Target (a helix-turn-helix transcriptional regulator from Nocardia, possibly one domain of it): MTTQHLVSRGFVDAAPVRKRIREFLDAKYSLYQLHKLTGVNTTTLGRIVNGNTSFADPDIAAIITSTTVADADAVYKPAIDPALLERIVDGEPCTPPLAKDKPAYARTLHGTYGWGSGRIADALSMSGTAVNKAISEAVA
Starting binder (a nanobody): QVQLVESGGGLVRTGGSLRLSCAASGSSVDIEFAKWYRQAPGLQREWIATIFSDGRTVYASSVEGRFTGSRENEETVYLYLNNLEPEDTAVYYCEVGLRNTGDEYWGQGTQVTVSS

This is the structural model for those sequences.
């Protein structure tokens, strides 16, 4: 297809789309994570980021360029409640974190507070295997 | 467990309006984004709108200017369908991404039928 044919059909310059996808990759998000966030399949994301197309579908361009790394952070980076974290660190009685958040607490207790896996496992009601998995995933 | 309920569909005449809602329930529900899709009989599912937690909205060109998305609260989003045409007849689905899970949840869909 010629450039004029694609423009007349409403296709848009892929360069801004490619730049946004690159920002996600630079922030260490995968194309699969971007797919889940935007709904755009990974084959299409790959073609754009690798420079295999000069033009993009306008709806694909709109959702990708409107989606930010902060949006990914809000979905994929767990929320740590500072008050709950303080109670855990101080050894005070507290409601345990939600199961989905436990890996983030484990990473914080290990990385910031220097806690060992056994102490983390006890405090968060996790298996030692789950703690070790959570800590090792943060290395990436 | 998280459950999604879409509602607000129905039969409406050309030029009419509907308000669809997508309500999430369960423990730890905090919708970070909601995506609306629709699927007409025999066609592929079509993305039509995304509503983010900060109120930003993005629309497919096929509905821009006629549909408006909004967030009610952490658990509920709306899609206002205005100036409906027979081509808008479809099952409308809500897909949500919850804060801090990385998982996506889908509703069962709500039927919108636009008569001439």

Residue numbers simply count along each chain, so they will not match standard antibody numbering. Every structure and every outcome below is computed: the binding effects are reasonable guesses from a structure prediction model, and nothing here has been measured.

The site on the target is mostly helical. It offers nonpolar side chains (L37, A62, I63, A74, V75, Y76), acids (D59, D71, D73), the basic K36 and K77, and a few loop residues. In the starting model, all three binder loops take part. From CDR1, F33 packs on the target's L37 and V75, E32 lies against A74 and V75 with its negative charge near D71, and the side chain of K35 hydrogen-bonds to the backbone of K36. From CDR2, R56 forms a salt bridge with D71 and F52 packs on T67 and D71, while T50 and V58 fill in around I63, A62 and S66. From CDR3, N100 and T101 pair backbone to backbone with the target, and E104 lies along K36. The framework adds W47 on D59 and I63, and S61 hydrogen-bonded to D59. This design is our first reference. Each step changes two residues of the current reference, so ask yourself what each swap costs and offers before reading on.

Step 1 takes V58Y and G102D. With this pair, the hold of the binder on the target is predicted to loosen severely, and the reference stays. V58 packs on the target's A62 and S66, and G102 uses its backbone to hydrogen-bond to K36. The model finds no reliable placement for the variant, so the new contacts are unknown. Tyrosine is much larger than valine and may not fit, but the two mutations cannot be separated.

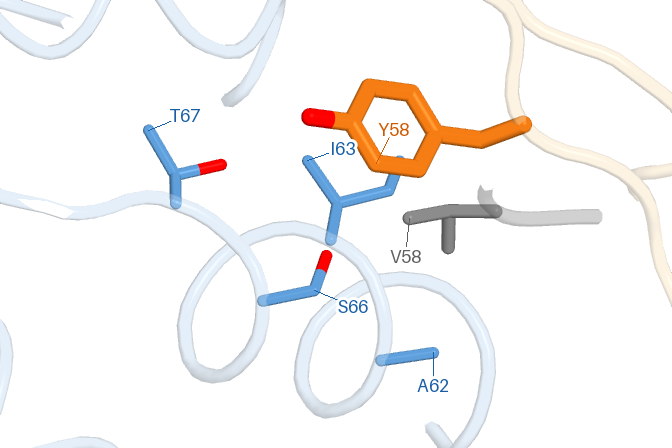
Close-up of V58Y, with the old side chain in gray, the new one in orange and the target's A62, I63, S66 and T67 in blue. Each close-up shows one of several predicted models, with close polar atoms joined by dashes; the description keeps to bonds found in a majority of the models.

Step 2 takes E32D and G102L. Following these mutations, the binder–target complex is expected to show essentially unchanged binding, and the reference stays. D32 keeps the negative charge but is shorter, and only grazes the target's A74 and V75, where E32 had packed. L102 keeps the backbone hydrogen bond to K36. Little of the original chemistry is lost, which probably explains the flat result.

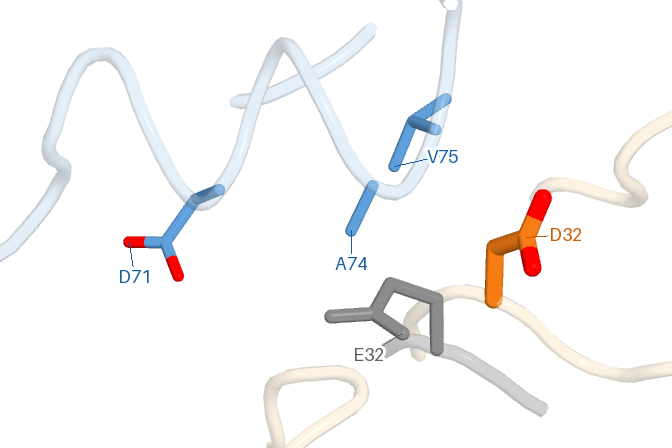
Close-up of E32D beside the target's D71, A74 and V75.

Step 3 takes S28T and V58L. Introduce them and what you get is a large predicted decline in binding, so the reference stays. S28 has only a marginal contact with the target's L98, whereas V58 sits on A62 and S66. The variant has no trustworthy docked model. Leucine is just slightly bigger than valine, so if V58L is responsible, the space there may be tight.

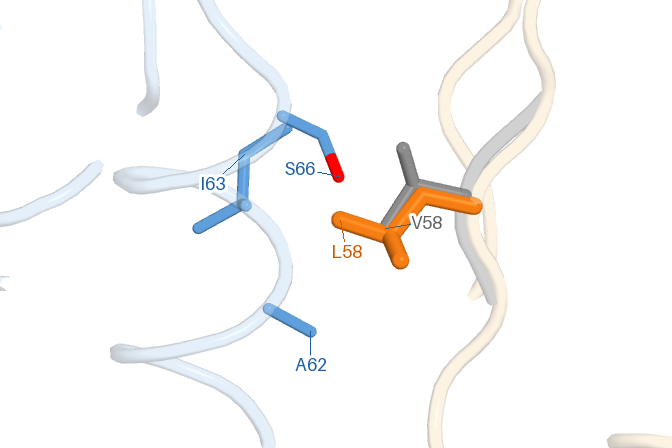
Close-up of V58L near the target's A62, I63 and S66, with the variant laid onto the reference's pose.

Step 4 takes V58A and E104Q. With this pair, the binder's grip is predicted to loosen greatly, and the reference stays. Alanine offers less surface to the target's A62 and S66 than valine does. Glutamine gives up the negative charge that E104 holds against the basic K36. Either loss could plausibly hurt; the model gives no dependable pose that would tell us which one does.

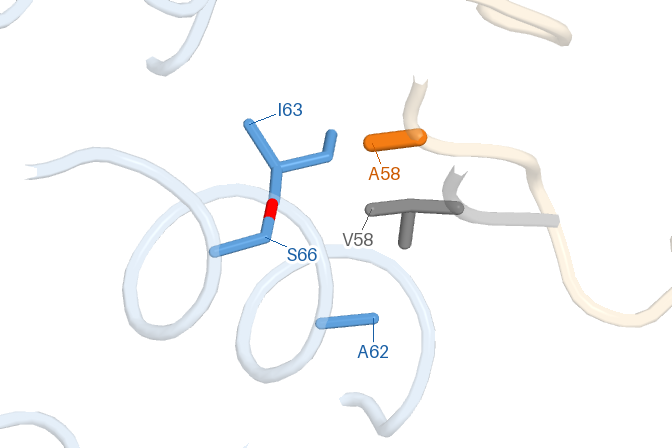
Close-up of V58A near the target's A62, I63 and S66.

Step 5 takes S28G and E32F. Following these mutations, the complex is predicted to bind about as well as before, and the reference stays. G28 loses the marginal touch on L98. F32 packs on the target's D71, A74 and V75, and the like charge facing D71 is gone. On paper that looks helpful, and the contacts do not explain why no gain is predicted.

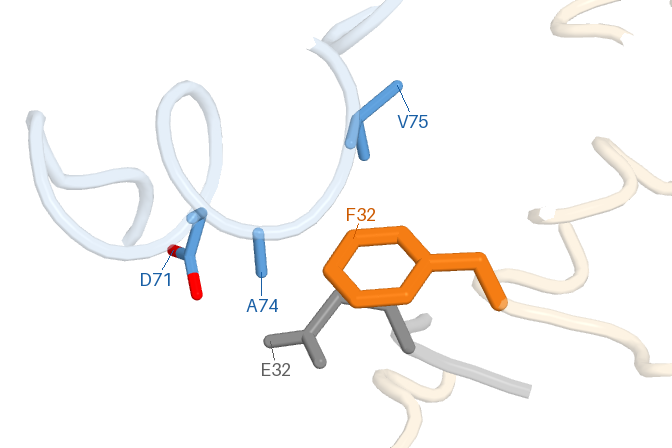
Close-up of E32F beside the target's D71, A74 and V75.

Step 6 takes E32D and R56F. Introduce them and what you get is a steep predicted decline, so the reference stays. R56 makes a salt bridge with the target's D71, and its side chain hydrogen-bonds to the backbone of S66. Phenylalanine can do neither. E32D was tolerated alongside G102L in step 2, so suspicion falls on R56F, though the pair is never split.

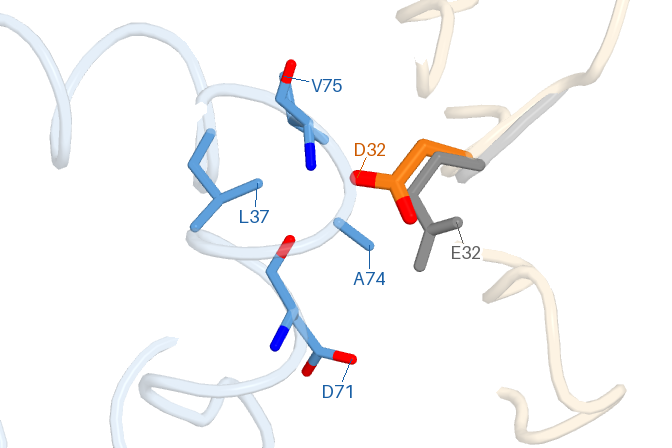
Close-up of E32D near the target's L37, D71, A74 and V75, with the variant laid onto the reference's pose.

Step 7 takes R56V and N100Y. With this pair, the hold on the target is predicted to loosen drastically, and the reference stays. R56 again loses its means of pairing with the target's D71, since valine is uncharged. N100 pairs through its backbone with A74 and V75, and tyrosine puts a large ring at that spot. The model cannot place the variant with confidence, so the blame stays shared.

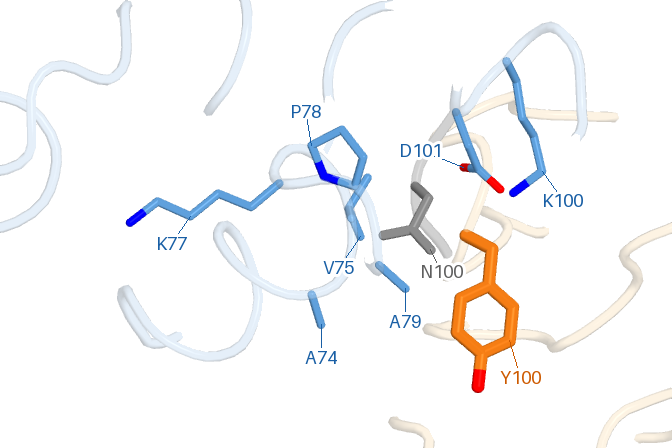
Close-up of N100Y near the target's A74, V75, K77, P78, A79, K100 and D101, with the variant laid onto the reference's pose.

Step 8 takes T50V and N100Y. Following these mutations, the complex is expected to show badly impaired binding, and the reference stays. Valine is close to threonine in size and should still suit the target's I63, so T50V looks like the milder change. The stiff aromatic ring of Y100 may be the harder one to accommodate, but that is inference, as no clear pose emerges.

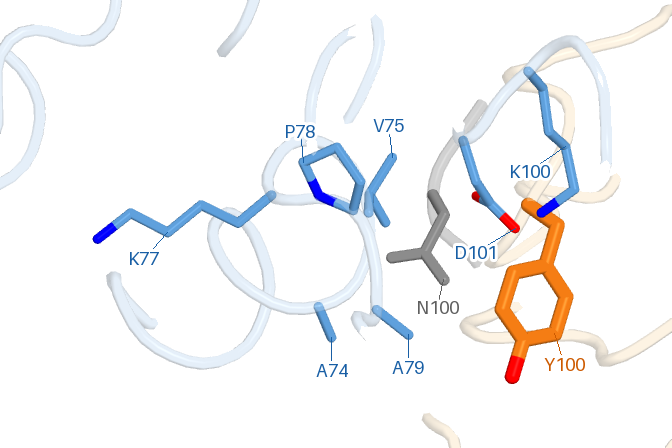
Close-up of N100Y with the target's A74, V75, K77, P78, A79, K100 and D101, the variant again laid onto the reference's pose.

Step 9 takes F52D and T101I. Introduce them and what you get is a large predicted decline in binding, so the reference stays. F52 packs on the target's T67 and D71; an aspartate there loses the ring and brings a negative charge toward D71, a likely source of repulsion. T101 pairs with V75 through its backbone, and whether isoleucine disturbs that pairing cannot be read from the model.

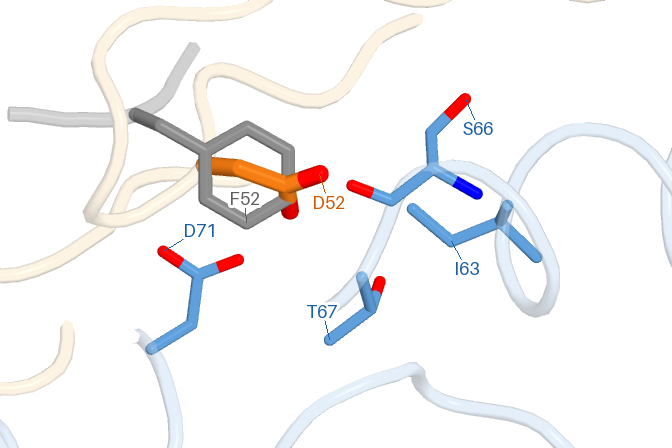
Close-up of F52D near the target's I63, S66, T67 and D71, with the variant laid onto the reference's pose.

Step 10 takes S28M and R56Y. With this pair, the binder is predicted to lose most of its hold, and the reference stays. S28 contributes almost nothing to begin with. R56 contributes a salt bridge with the target's D71, which tyrosine, being neutral, cannot replace. That makes R56Y the likelier cause, without proving it.

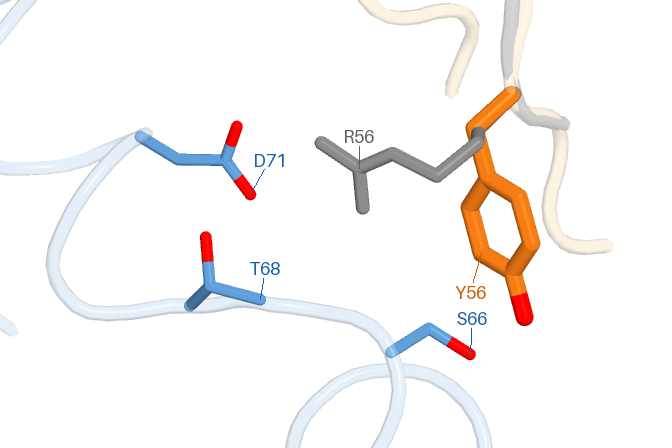
Close-up of R56Y near the target's S66, T68 and D71, with the variant laid onto the reference's pose.

Step 11 takes K35T and R56K. Following these mutations, the complex is predicted to be severely impaired, and the reference stays. Lysine keeps the positive charge at position 56, so charge loss there cannot be the explanation. Threonine is far shorter than lysine, and may not reach the backbone of the target's K36 as K35 does. Which mutation matters more remains open.

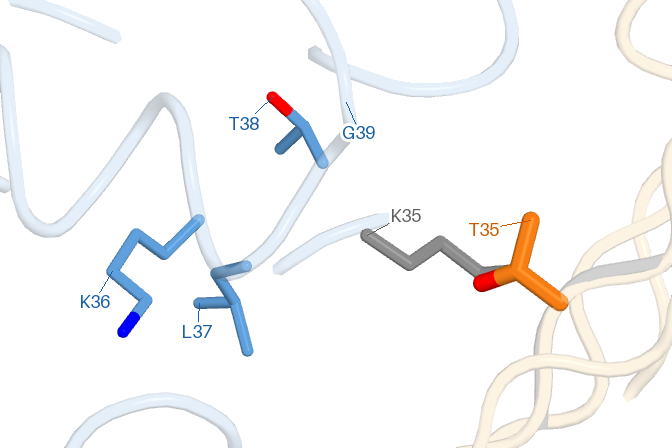
Close-up of K35T near the target's K36, L37, T38 and G39, with the variant laid onto the reference's pose.

Step 12 takes F52K and R56H. Introduce them and what you get is a marked predicted decline, so the reference stays. K52 places a positive charge near the target's D71 but gives up the aromatic ring that packs on T67 and D71. Histidine is shorter than arginine and mostly uncharged at neutral pH, so it is probably a weaker partner for D71.

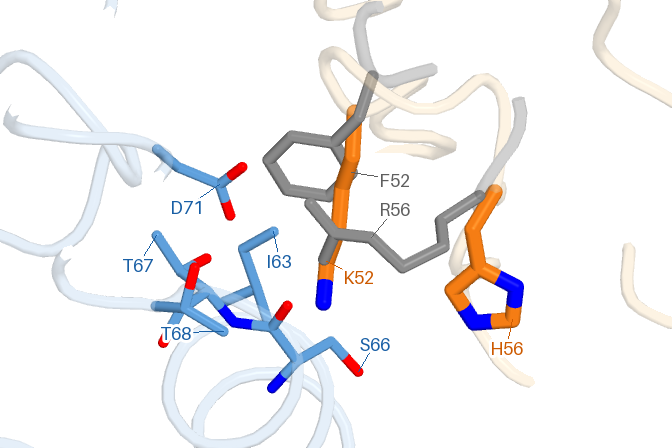
Close-up of F52K and R56H near the target's I63, S66, T67, T68 and D71, with the variant laid onto the reference's pose.

Step 13 takes T50D and F52R. With this pair, the hold on the target is predicted to loosen severely, and the reference stays. T50 packs on the target's I63, a greasy neighbor that suits a charged aspartate poorly. R52, like lysine before it, offers D71 a positive charge in exchange for the ring. No firm pose shows how the two losses divide.

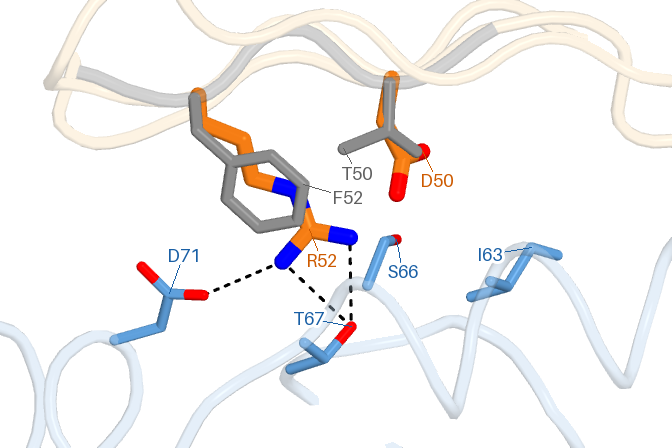
Close-up of T50D and F52R near the target's I63, S66, T67 and D71.

Step 14 takes R56L and G102D. Following these mutations, the complex is expected to show strongly impaired binding, and the reference stays. Leucine cannot form the salt bridge to the target's D71, which is a reasonable suspect. G102 bonds to K36 through its backbone; an acid near a lysine sounds favorable, so the contacts give no clear reason to blame G102D.

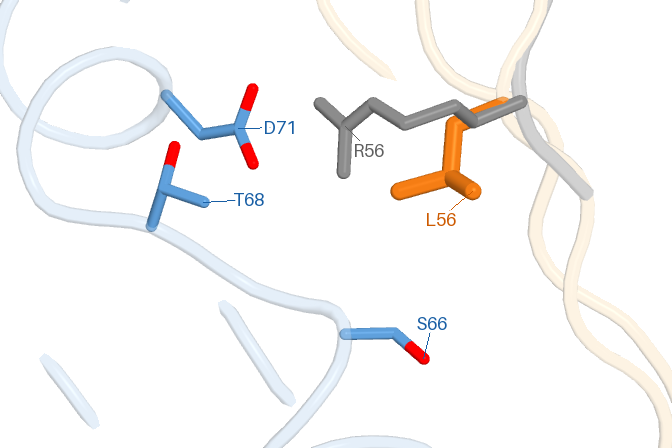
Close-up of R56L near the target's S66, T68 and D71, with the variant laid onto the reference's pose.

Step 15 takes F33D and F52V. Introduce them and what you get is a large predicted decline, so the reference stays. Two aromatic rings disappear at once: F33 from the target's L37 and V75, and F52 from T67 and D71. A charged aspartate beside L37 and V75 is probably costly, and valine covers less surface than phenylalanine.

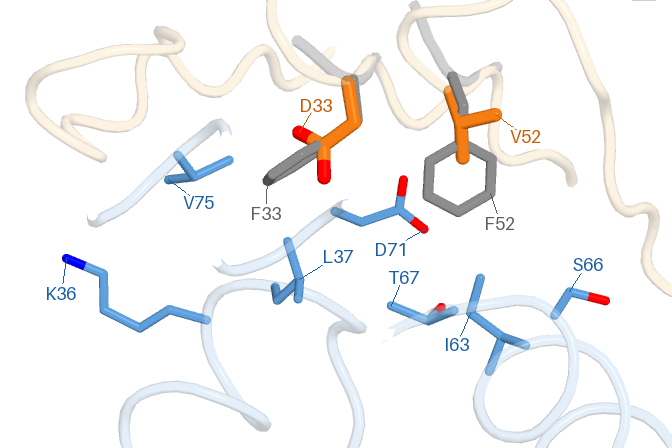
Close-up of F33D and F52V near the target's K36, L37, I63, S66, T67, D71 and V75, with the variant laid onto the reference's pose.

Step 16 takes E32Y and F33Q. With this pair, the hold of the binder on the target is predicted to tighten clearly, and the variant becomes the new reference. Y32 packs on the target's V75 and removes the like charge near D71. Q33 trades ring packing for a side-chain hydrogen bond to the backbone of L37, and K35 now also packs on T38. Relief of repulsion may help, but E32F gave the same relief in step 5 without a gain, so the credit belongs to the pair.

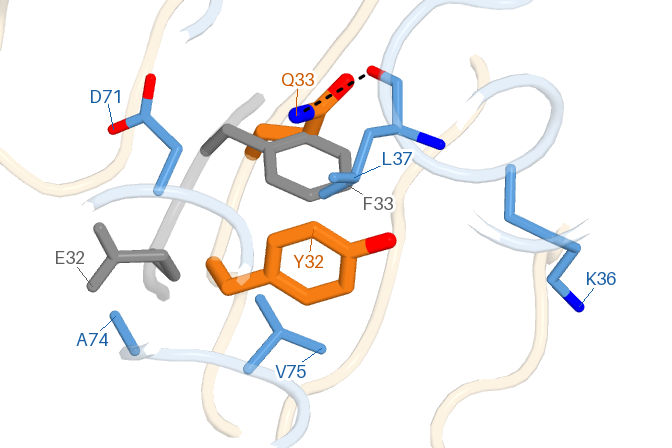
Close-up of E32Y and F33Q near the target's K36, L37, D71, A74 and V75.

Step 17 takes Q33L and E104F. Following these mutations, the complex is predicted to show much improved binding, and this variant takes over as the reference. L33 only brushes the target's L37 and V75, and the Q33 hydrogen bond is gone. F104, by contrast, packs on K36, L37, V75 and Y76, where E104 reached only K36. The pose also shifts: K35 packs on L37, the binder's E95 forms a salt bridge with K36, and N100 pairs with the backbone of A74, while F52 gives up S66 and T67. The broad nonpolar cover from F104 is a plausible driver, though not an isolated one.

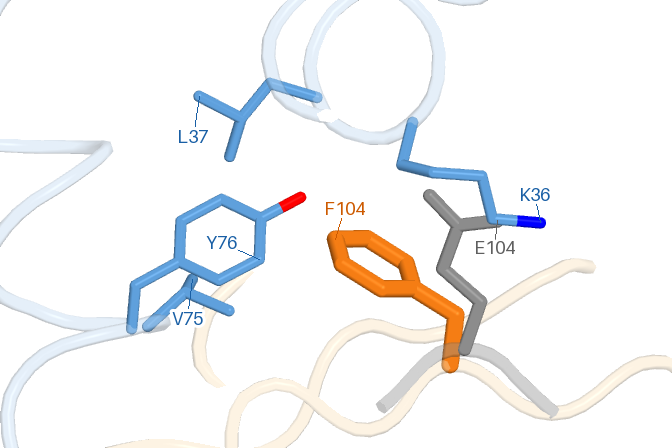
Close-up of E104F near the target's K36, L37, V75 and Y76, with the old binder laid onto the new pose.

Step 18 takes Y32E and N100R. Introduce them and what you get is no real shift in predicted binding, so the reference stays. E32 loses the hydrogen bond Y32 makes to the target's D71 and restores the like charge. R100 keeps the backbone pairing with A74 and V75 and adds a salt bridge with the target's D101. Elsewhere, the binder's D30 pairs with the target's K100. Gains and losses may simply cancel.

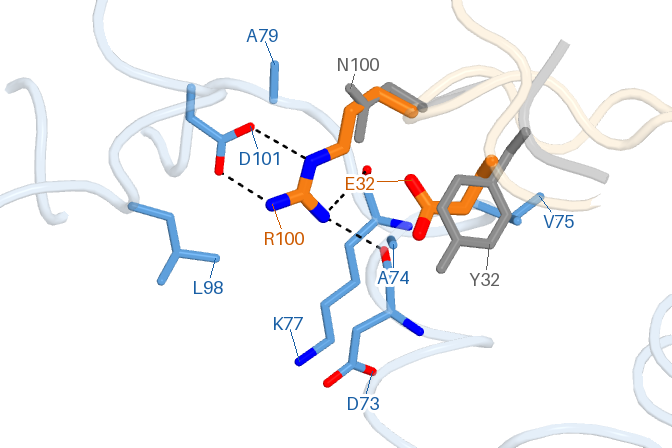
Close-up of Y32E and N100R near the target's D73, A74, V75, K77, A79, L98 and D101.

The best design overall is therefore the one from step 17, predicted to be far better than the start. It differs by E32Y, F33L and E104F: QVQLVESGGGLVRTGGSLRLSCAASGSSVDIYLAKWYRQAPGLQREWIATIFSDGRTVYASSVEGRFTGSRENEETVYLYLNNLEPEDTAVYYCEVGLRNTGDFYWGQGTQVTVSS

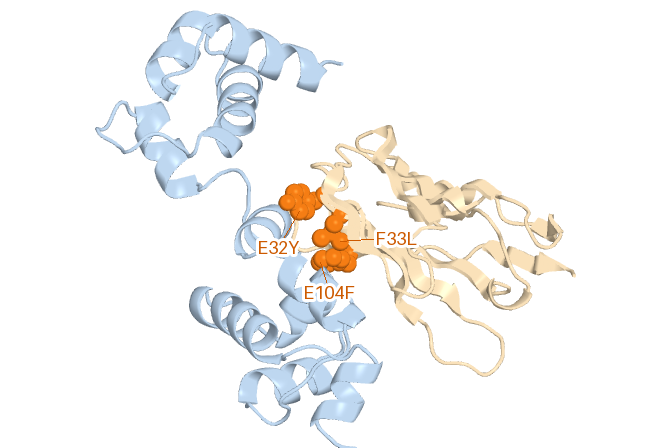
The whole final complex, with the target in pale blue, the binder in pale orange and the side chains that differ from the start as orange spheres.

What does this target want from a binder? The predictions favor a broad aromatic at 104, lying over K36, L37, V75 and Y76, although F104 arrived together with L33. Position 32 is forgiving: tyrosine sits in the best design, yet acids and phenylalanine score similarly in some pairings. At 33, glutamine and leucine both appear in improved designs, while aspartate appears only in a failed pair.

CDR2 looks strict. Keep arginine at 56 for D71 and S66; all six replacements fall in failing pairs, even the charged lysine. Keep phenylalanine at 52, where acid, base and small nonpolar residues all do so too. Keep valine at 58, since larger and smaller side chains alike accompany failure, and keep threonine at 50, with charge beside I63 the likeliest mistake. Because these changes always came in pairs, the case is strong in pattern but not proven residue by residue.

In CDR1, lysine at 35 is worth holding for K36. In CDR3, the backbone pairing at 100 and 101 with A74 and V75 deserves protection: asparagine or arginine suits 100, while tyrosine fails there twice in company. Leucine is tolerated at 102, but aspartate appears only in failing pairs. W47, S61 and E95 also make contacts, but were never varied, so their importance is untested. Above all, avoid spending the D71 salt bridge or the nonpolar packing to gain a charge elsewhere.